The target was pyridoxamine 5'-phosphate oxidase from Streptomyces regalis.

Target sequence: MVELSRVEALDLLGTVQLGRVAFTDQALPAIRPVNHLVVEGDIIVRTHGGSALLGRALLSEVVAYEADEIDPVTRTGWSVLVTGTATRVADAAELARYQGLLTPWIEAEMGQVVRIRPEIVSGYRLVRKSVSGVPSP

Starting nanobody, numbered sequentially along the chain: QVQLVESGGGLVQAGGSLRLSCAASGFPFDLFMMYWYRQAPGKEREWVAAIIKRDGSTEYADSVKGRFTISRDNAKNTVYLQMNSLKPEDTAVYYCYVAINGPYWGQGTQVTVSA

The predicted pose of the binder on its target:
Amino acid sequence: MVELSRVEALDLLGTVQLGRVAFTDQALPAIRPVNHLVVEGDIIVRTHGGSALLGRALLSEVVAYEADEIDPVTRTGWSVLVTGTATRVADAAELARYQGLLTPWIEAEMGQVVRIRPEIVSGYRLVRKSVSGVPSP
Amino acid sequence: QVQLVESGGGLVQAGGSLRLSCAASGFPFDLFMMYWYRQAPGKEREWVAAIIKRDGSTEYADSVKGRFTISRDNAKNTVYLQMNSLKPEDTAVYYCYVAINGPYWGQGTQVTVSA
């Protein structure tokens, strides 16, 4: 297992569009799958006006964001974890730009955009040993 | 469709300089982090430099820090890599790169540094 630098982790995060945001909702942990882009080094997510994620973003709360690409057969791939402040994108021009970049996934109710600033970034790559000559334990 | 086209490679003596360019199209250039990678013969591709934000925030691999400078011109949708004090170990194909829901690579430009 090899640790990723910040730049490598942000690169890998940008190669996939599906991740998971984790936050506290009514004193309980919640995890939601979301689609994202990495824009100017921030994580950009569309959500709807009643979502619990938007509620956390309106209060500028800290959330966690995870994405990975792991092949369970080869046991290789990568995982990236970001911890950072979530905020709502309120500027109309900025909002319109981000909405145009995030593929319309579902209903028109997904008109809100949350930005997650990566304050703590960690990640690792799972590498495979050579299959020939690898000693069994 | 994302397109990245590198230019400016060539043969140069050790200690010399080259400036690489990457013309980008097919995406809103000013919103995305842009990267330079390189691959020497027989080696894995390695990261060289990144320009992270519209305002020019940059990061460099330790092997090039102080010698290479990444920059961007958002009006021309172009990323640059100024390479100074070149060494034979800088010999590689240099690639422009962006990640937008997937990796996108340019075709590469060869840089050869002779002793």

All structures and binding effects described here were computed, and no binder was made or tested.

The first variant, A99G+P103R, altered CDR3 of the nanobody, where A99 rested against target G14 and P103 against target T15. The modelled interaction got weaker. R103 stayed on T15 and formed a salt bridge with target E69, but G99 only grazed the surface, and binder G102 lost its backbone hydrogen bond to G14. Exchanging alanine and proline for more flexible residues may have loosened the loop.

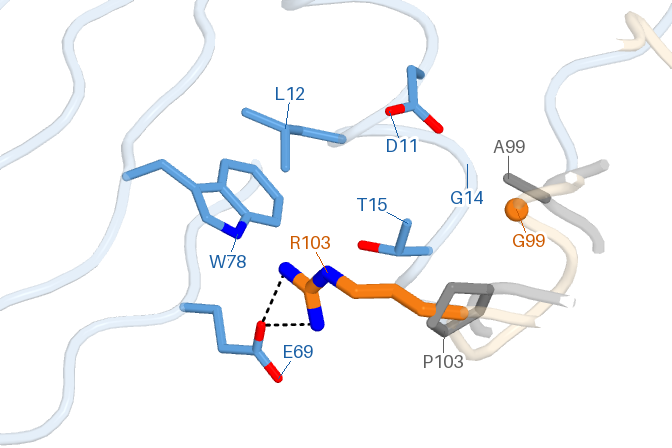
A99G+P103R near target D11, G14, T15 and E69, with old side chains in gray, new ones in orange and target residues in blue. Throughout, dashed lines are the polar contacts of just the one model drawn; the text follows the consensus of the predictions, so the two can differ.

L31I+R54Y was also made from the starting design. L31, in CDR1, packed against target V39 and R97 and shared a backbone hydrogen bond with E40, while R54, in CDR2, paired with E40 and lay near the like charge of target R97. The modelled interface deteriorated. I31 kept the leucine's contacts, and Y54 lay against target E40, G41 and R117. However, the salt bridges from position 54 to E40 and from binder D30 to target R97 were gone, and the added packing probably did not compensate.

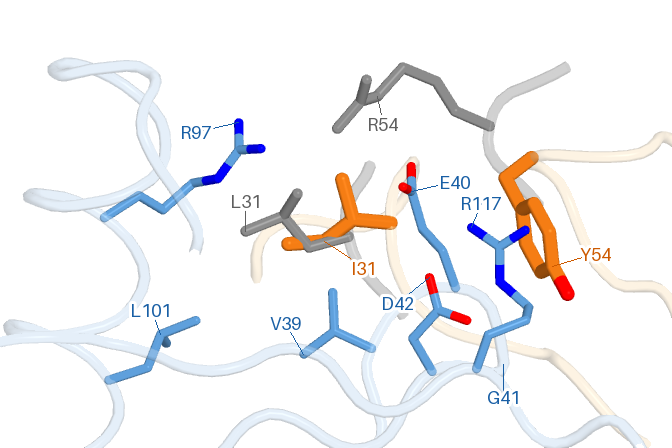
L31I+R54Y among target V39, E40, G41, R97 and R117.

D30W+K53R replaced the CDR1 aspartate that paired with target R97 and a CDR2 lysine that only brushed target E40. The result was a weaker modelled interaction. W30 leaned on R97 and R53 on E40, but neither formed a salt bridge. The loss of charge pairing at position 30 was a plausible cause.

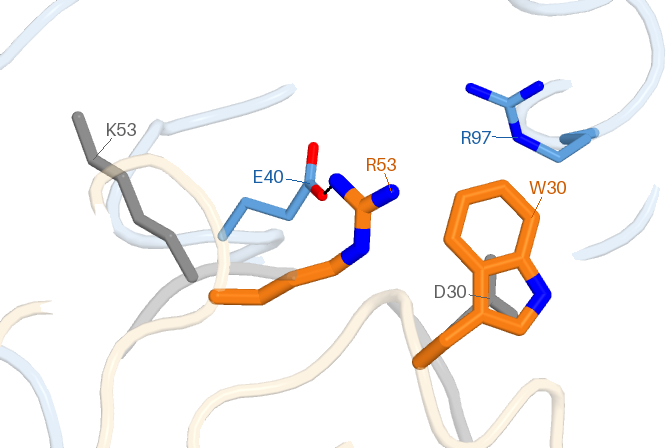
D30W+K53R beside target E40 and R97.

In G102R+P103I, the substituted CDR3 residues were a glycine hydrogen-bonded through its backbone to target G14 and the proline on target T15. This variant had a poorer modelled interface than the parent. I103 still met T15, but R102 made only marginal contact and lacked the backbone bond. Hydrogen bonds from binder Y35 to the D11 backbone and from binder N101 to Q17 also disappeared, suggesting that the disturbance spread beyond the substituted positions.

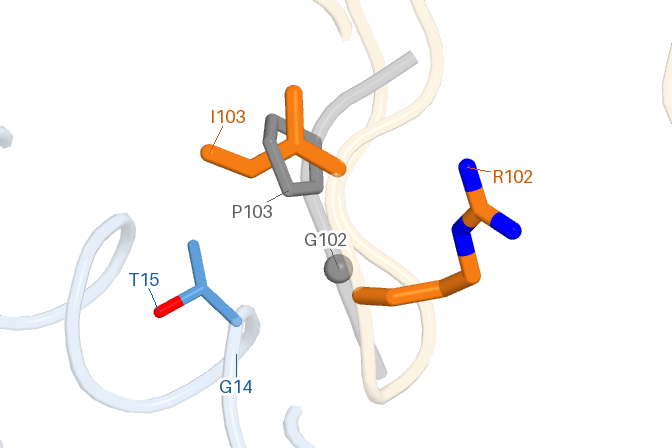
G102R+P103I next to target G14 and T15.

F32L+N101L involved binder F32, which packed on target V39, and binder N101, which hydrogen-bonded to target Q17 and the G14 backbone. The modelled interaction became much weaker. The new leucine at 101 kept the backbone bond and touched target Q17 and L37, but its side chain could not hydrogen-bond. L32 found no stable contact, and binder G102 lost its bond to G14. Both the missing aromatic ring and the missing amide could have contributed.

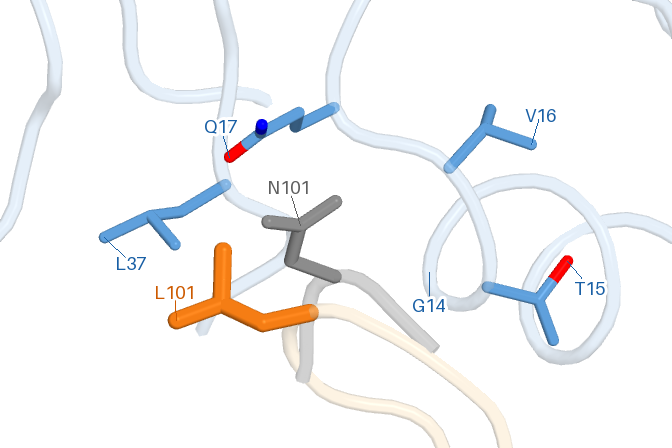
N101L with target G14, Q17 and L37.

L31T+Y35R changed the CDR1 leucine lying on target V39 and R97, along with a tyrosine that covered target V7 and D11 and hydrogen-bonded to the D11 backbone. The modelled interface deteriorated sharply. No reliable binding pose emerged, so new contacts could not be assigned. Replacing large packing side chains with a small polar one and a charged one may have removed too much nonpolar surface.

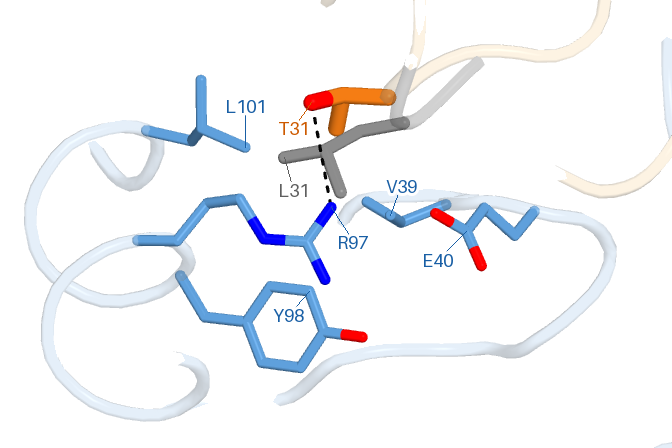
L31T near target V39, E40 and R97.

A99Y+I100V modified the CDR3 alanine on target G14 and the adjacent isoleucine, which had little contact with target G14 and L37. A far weaker modelled interaction followed, and the nanobody could not be placed with confidence. Since alanine already reached the target helix at a glycine, there may have been no room for a tyrosine ring.

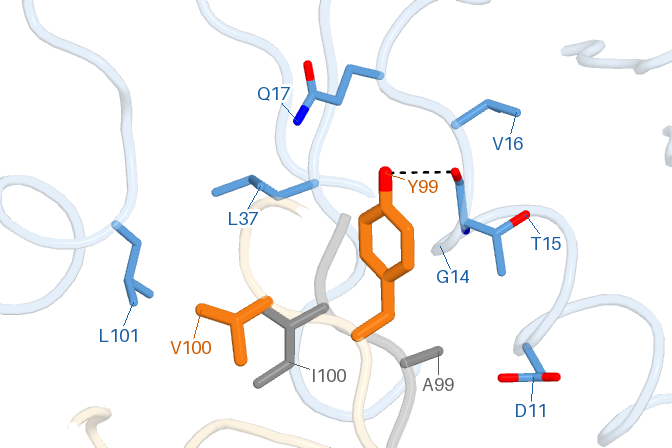
A99Y+I100V near target D11, G14, T15 and L37.

E59V+A99N paired a substitution at the CDR2 glutamate touching target V7 with another at the alanine facing G14. Here the modelled interface was much worse, again without a dependable pose. Asparagine might have been too large or too polar for the close approach to G14, although E59V could also have been responsible.

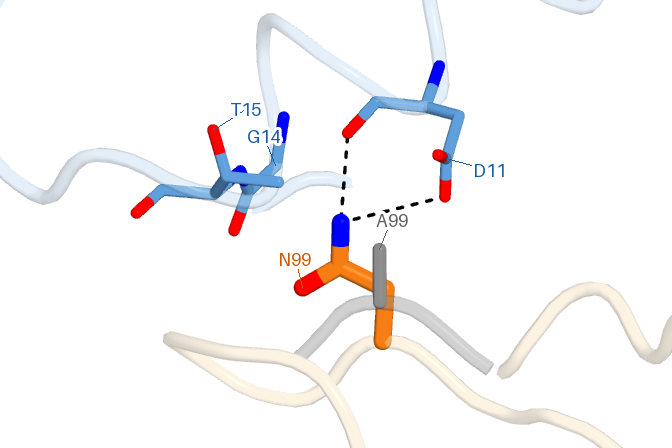
A99N beside target D11, G14 and T15.

L31A+G102R shortened the leucine on target V39 and R97 and replaced the glycine bonded to target G14. Relative to the parent, the modelled interaction weakened. A31 retained the backbone bond to E40 and touched target L101 instead of V39 and R97, while R102 hardly engaged the target. Binder D30 lost its salt bridge, F32 left V39, and N101 lost its hydrogen bond to Q17. The leucine had perhaps helped to position its CDR1 neighbours.

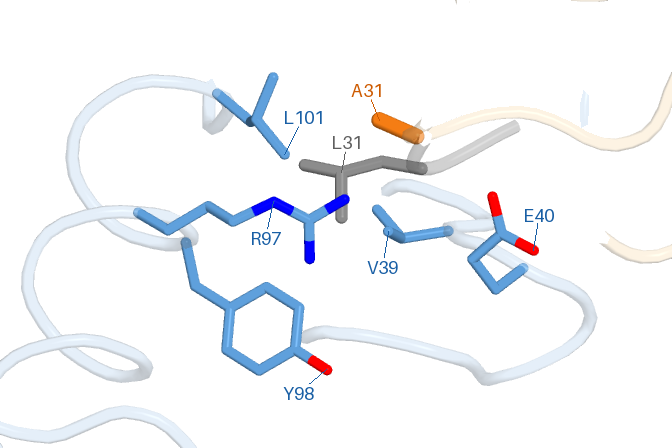
L31A among target V39, E40, R97 and L101.

K53Y+Y97R exchanged the lysine at the edge of target E40 and the CDR3 tyrosine that packed against and hydrogen-bonded to target D11. The modelled interface improved, and this variant became the parent. The binder's new R97 formed a salt bridge with D11, whereas Y53 remained peripheral. Binder M33 moved from target L10 and G41 to V7, W47 gained E8, and R54 bonded to the E40 backbone and no longer lay near target R97. Charge pairing with D11 was the most evident explanation, though it was not tested alone.

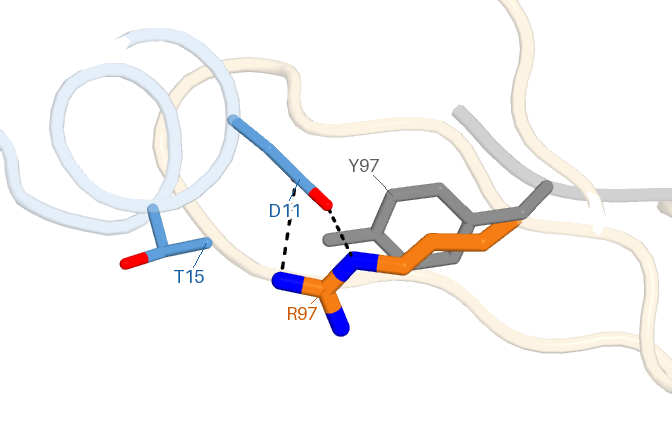
Y97R with target D11 and T15.

Y53V+R97Y, made from this new parent, replaced the tyrosine skimming target E40 and the arginine paired with D11. The modelled interaction was greatly weakened. Y97 recovered its hydrogen bond to D11 in place of the salt bridge, V53 made no lasting contact, and binder M33, Y35 and A50 lost interactions with target V7. This supported a role for the arginine without excluding one for Y53.

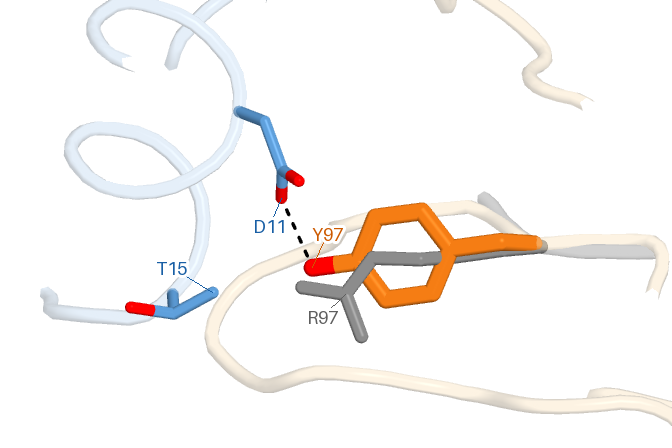
R97Y facing target D11 and T15.

R54N+A99L removed an arginine that, in this parent, hydrogen-bonded to target E40 and paired with D42, and enlarged the alanine lying on target G14 and T15. The modelled interface suffered a large deterioration, leaving no trustworthy pose. Crowding at position 99 would agree with the tyrosine and asparagine variants, but the loss of charge at 54 offered another explanation.

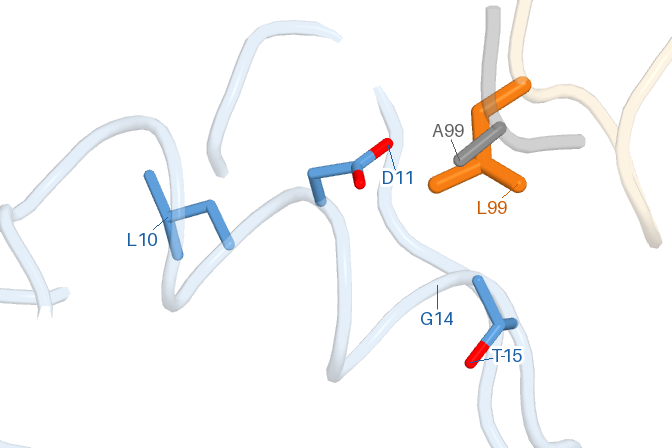
A99L near target L10, D11, G14 and T15.

A99P+G102K changed the same alanine on G14 and T15, together with the glycine whose backbone bonded to G14. The modelled interaction got stronger, and the variant was adopted as the parent. P99 packed against target D11 and G14. K102, like the arginine tried earlier, lost the backbone bond and made little contact, so its contacts did not explain the gain. Proline may have been compact enough to fit while stiffening CDR3.

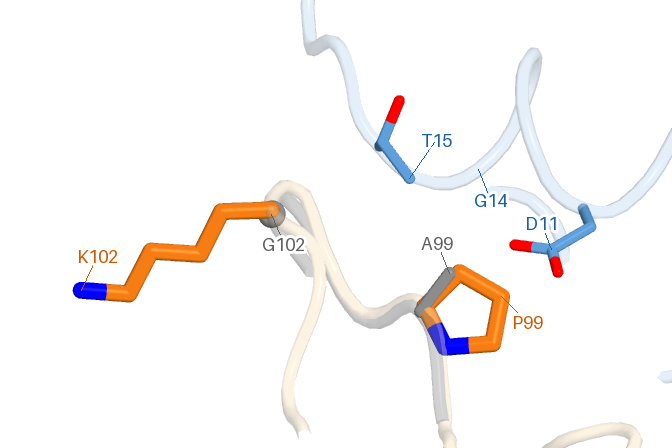
A99P+G102K against target D11, G14 and T15.

L31N+P103K substituted the leucine that packed on target V39 and R97 and bonded to the E40 backbone, as well as the proline on T15. The modelled interaction proved much weaker than the parent's. N31 touched only target L101, and the salt bridges from binder D30 to target R97 and from binder R54 to D42 were lost. K103 kept T15 and paired with target E69, which apparently could not offset a polar residue at a hydrophobic site.

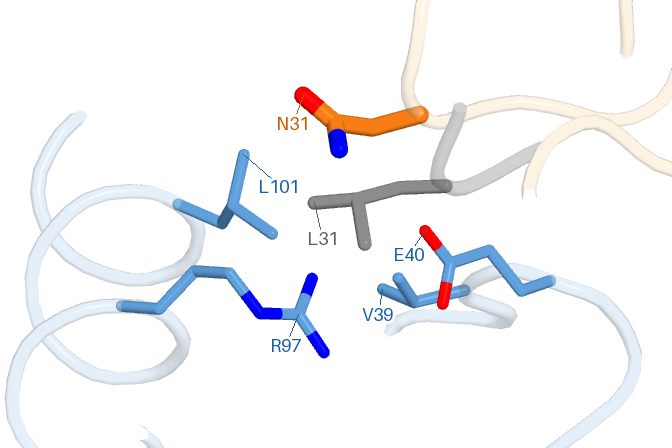
L31N near target V39, E40, R97 and L101.

L31I+Y53T altered that leucine and the CDR2 tyrosine, which now packed on target E40. The modelled interface worsened. I31 preserved the V39 contact and the backbone bond, but touched target L101 instead of R97, and binder D30 again lost its salt bridge. T53 scarcely reached E40. Leucine's particular shape and the reach of the tyrosine ring may both have mattered.

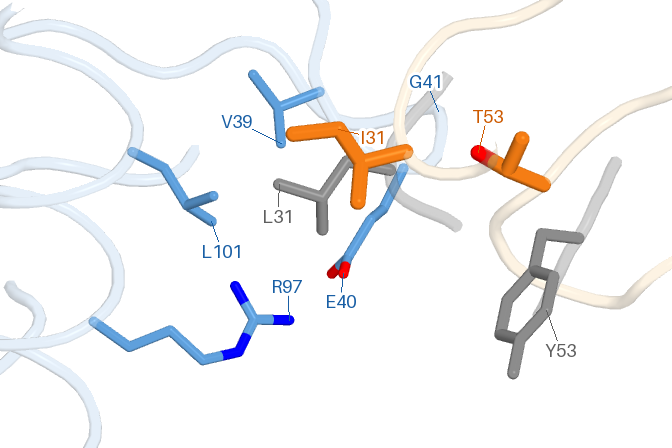
L31I+Y53T among target V39, E40, R97 and L101.

The best design overall carried K53Y+Y97R+A99P+G102K. Its interface was predicted with confidence, and its modelled interaction was stronger than that of the starting nanobody.

Final sequence: QVQLVESGGGLVQAGGSLRLSCAASGFPFDLFMMYWYRQAPGKEREWVAAIIYRDGSTEYADSVKGRFTISRDNAKNTVYLQMNSLKPEDTAVYYCRVPINKPYWGQGTQVTVSA

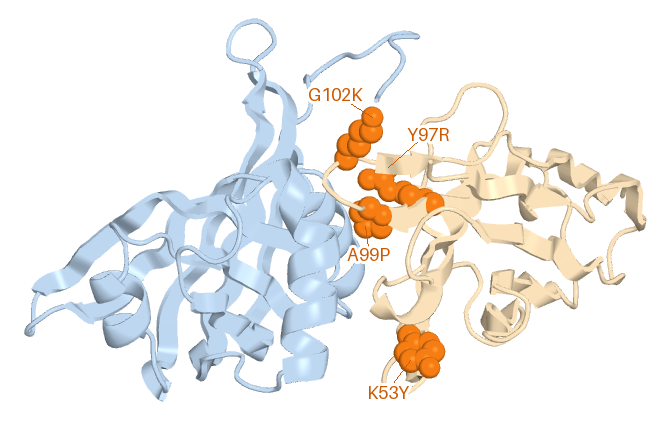
The final complex, with the target in pale blue, the binder in pale orange and the side chains that differ from the start as orange spheres.

Because substitutions were always made in pairs, preferences at single positions remained inferences. On the target helix bearing V7, D11, G14 and T15, the predictions favored surrounding D11 with binder R97 for charge pairing and Y35 and Y37 for hydrogen bonding, while M33 and W47 helped cover V7. They favored a compact nonpolar residue at binder position 99, with proline in the best design, along with N101 against target G14 and Q17 and P103 on T15. Around target V39, E40 and D42, they favored leucine at binder position 31, aromatic side chains at 32 and 53, and arginine at 54, with binder D30 paired to target R97.

The predictions argued against glycine, asparagine, leucine or tyrosine at binder position 99, and against giving up the leucine at 31, even for isoleucine. They also disfavored trading existing salt bridges for aromatic packing, or exchanging P103 for a basic residue, even though it could reach target E69.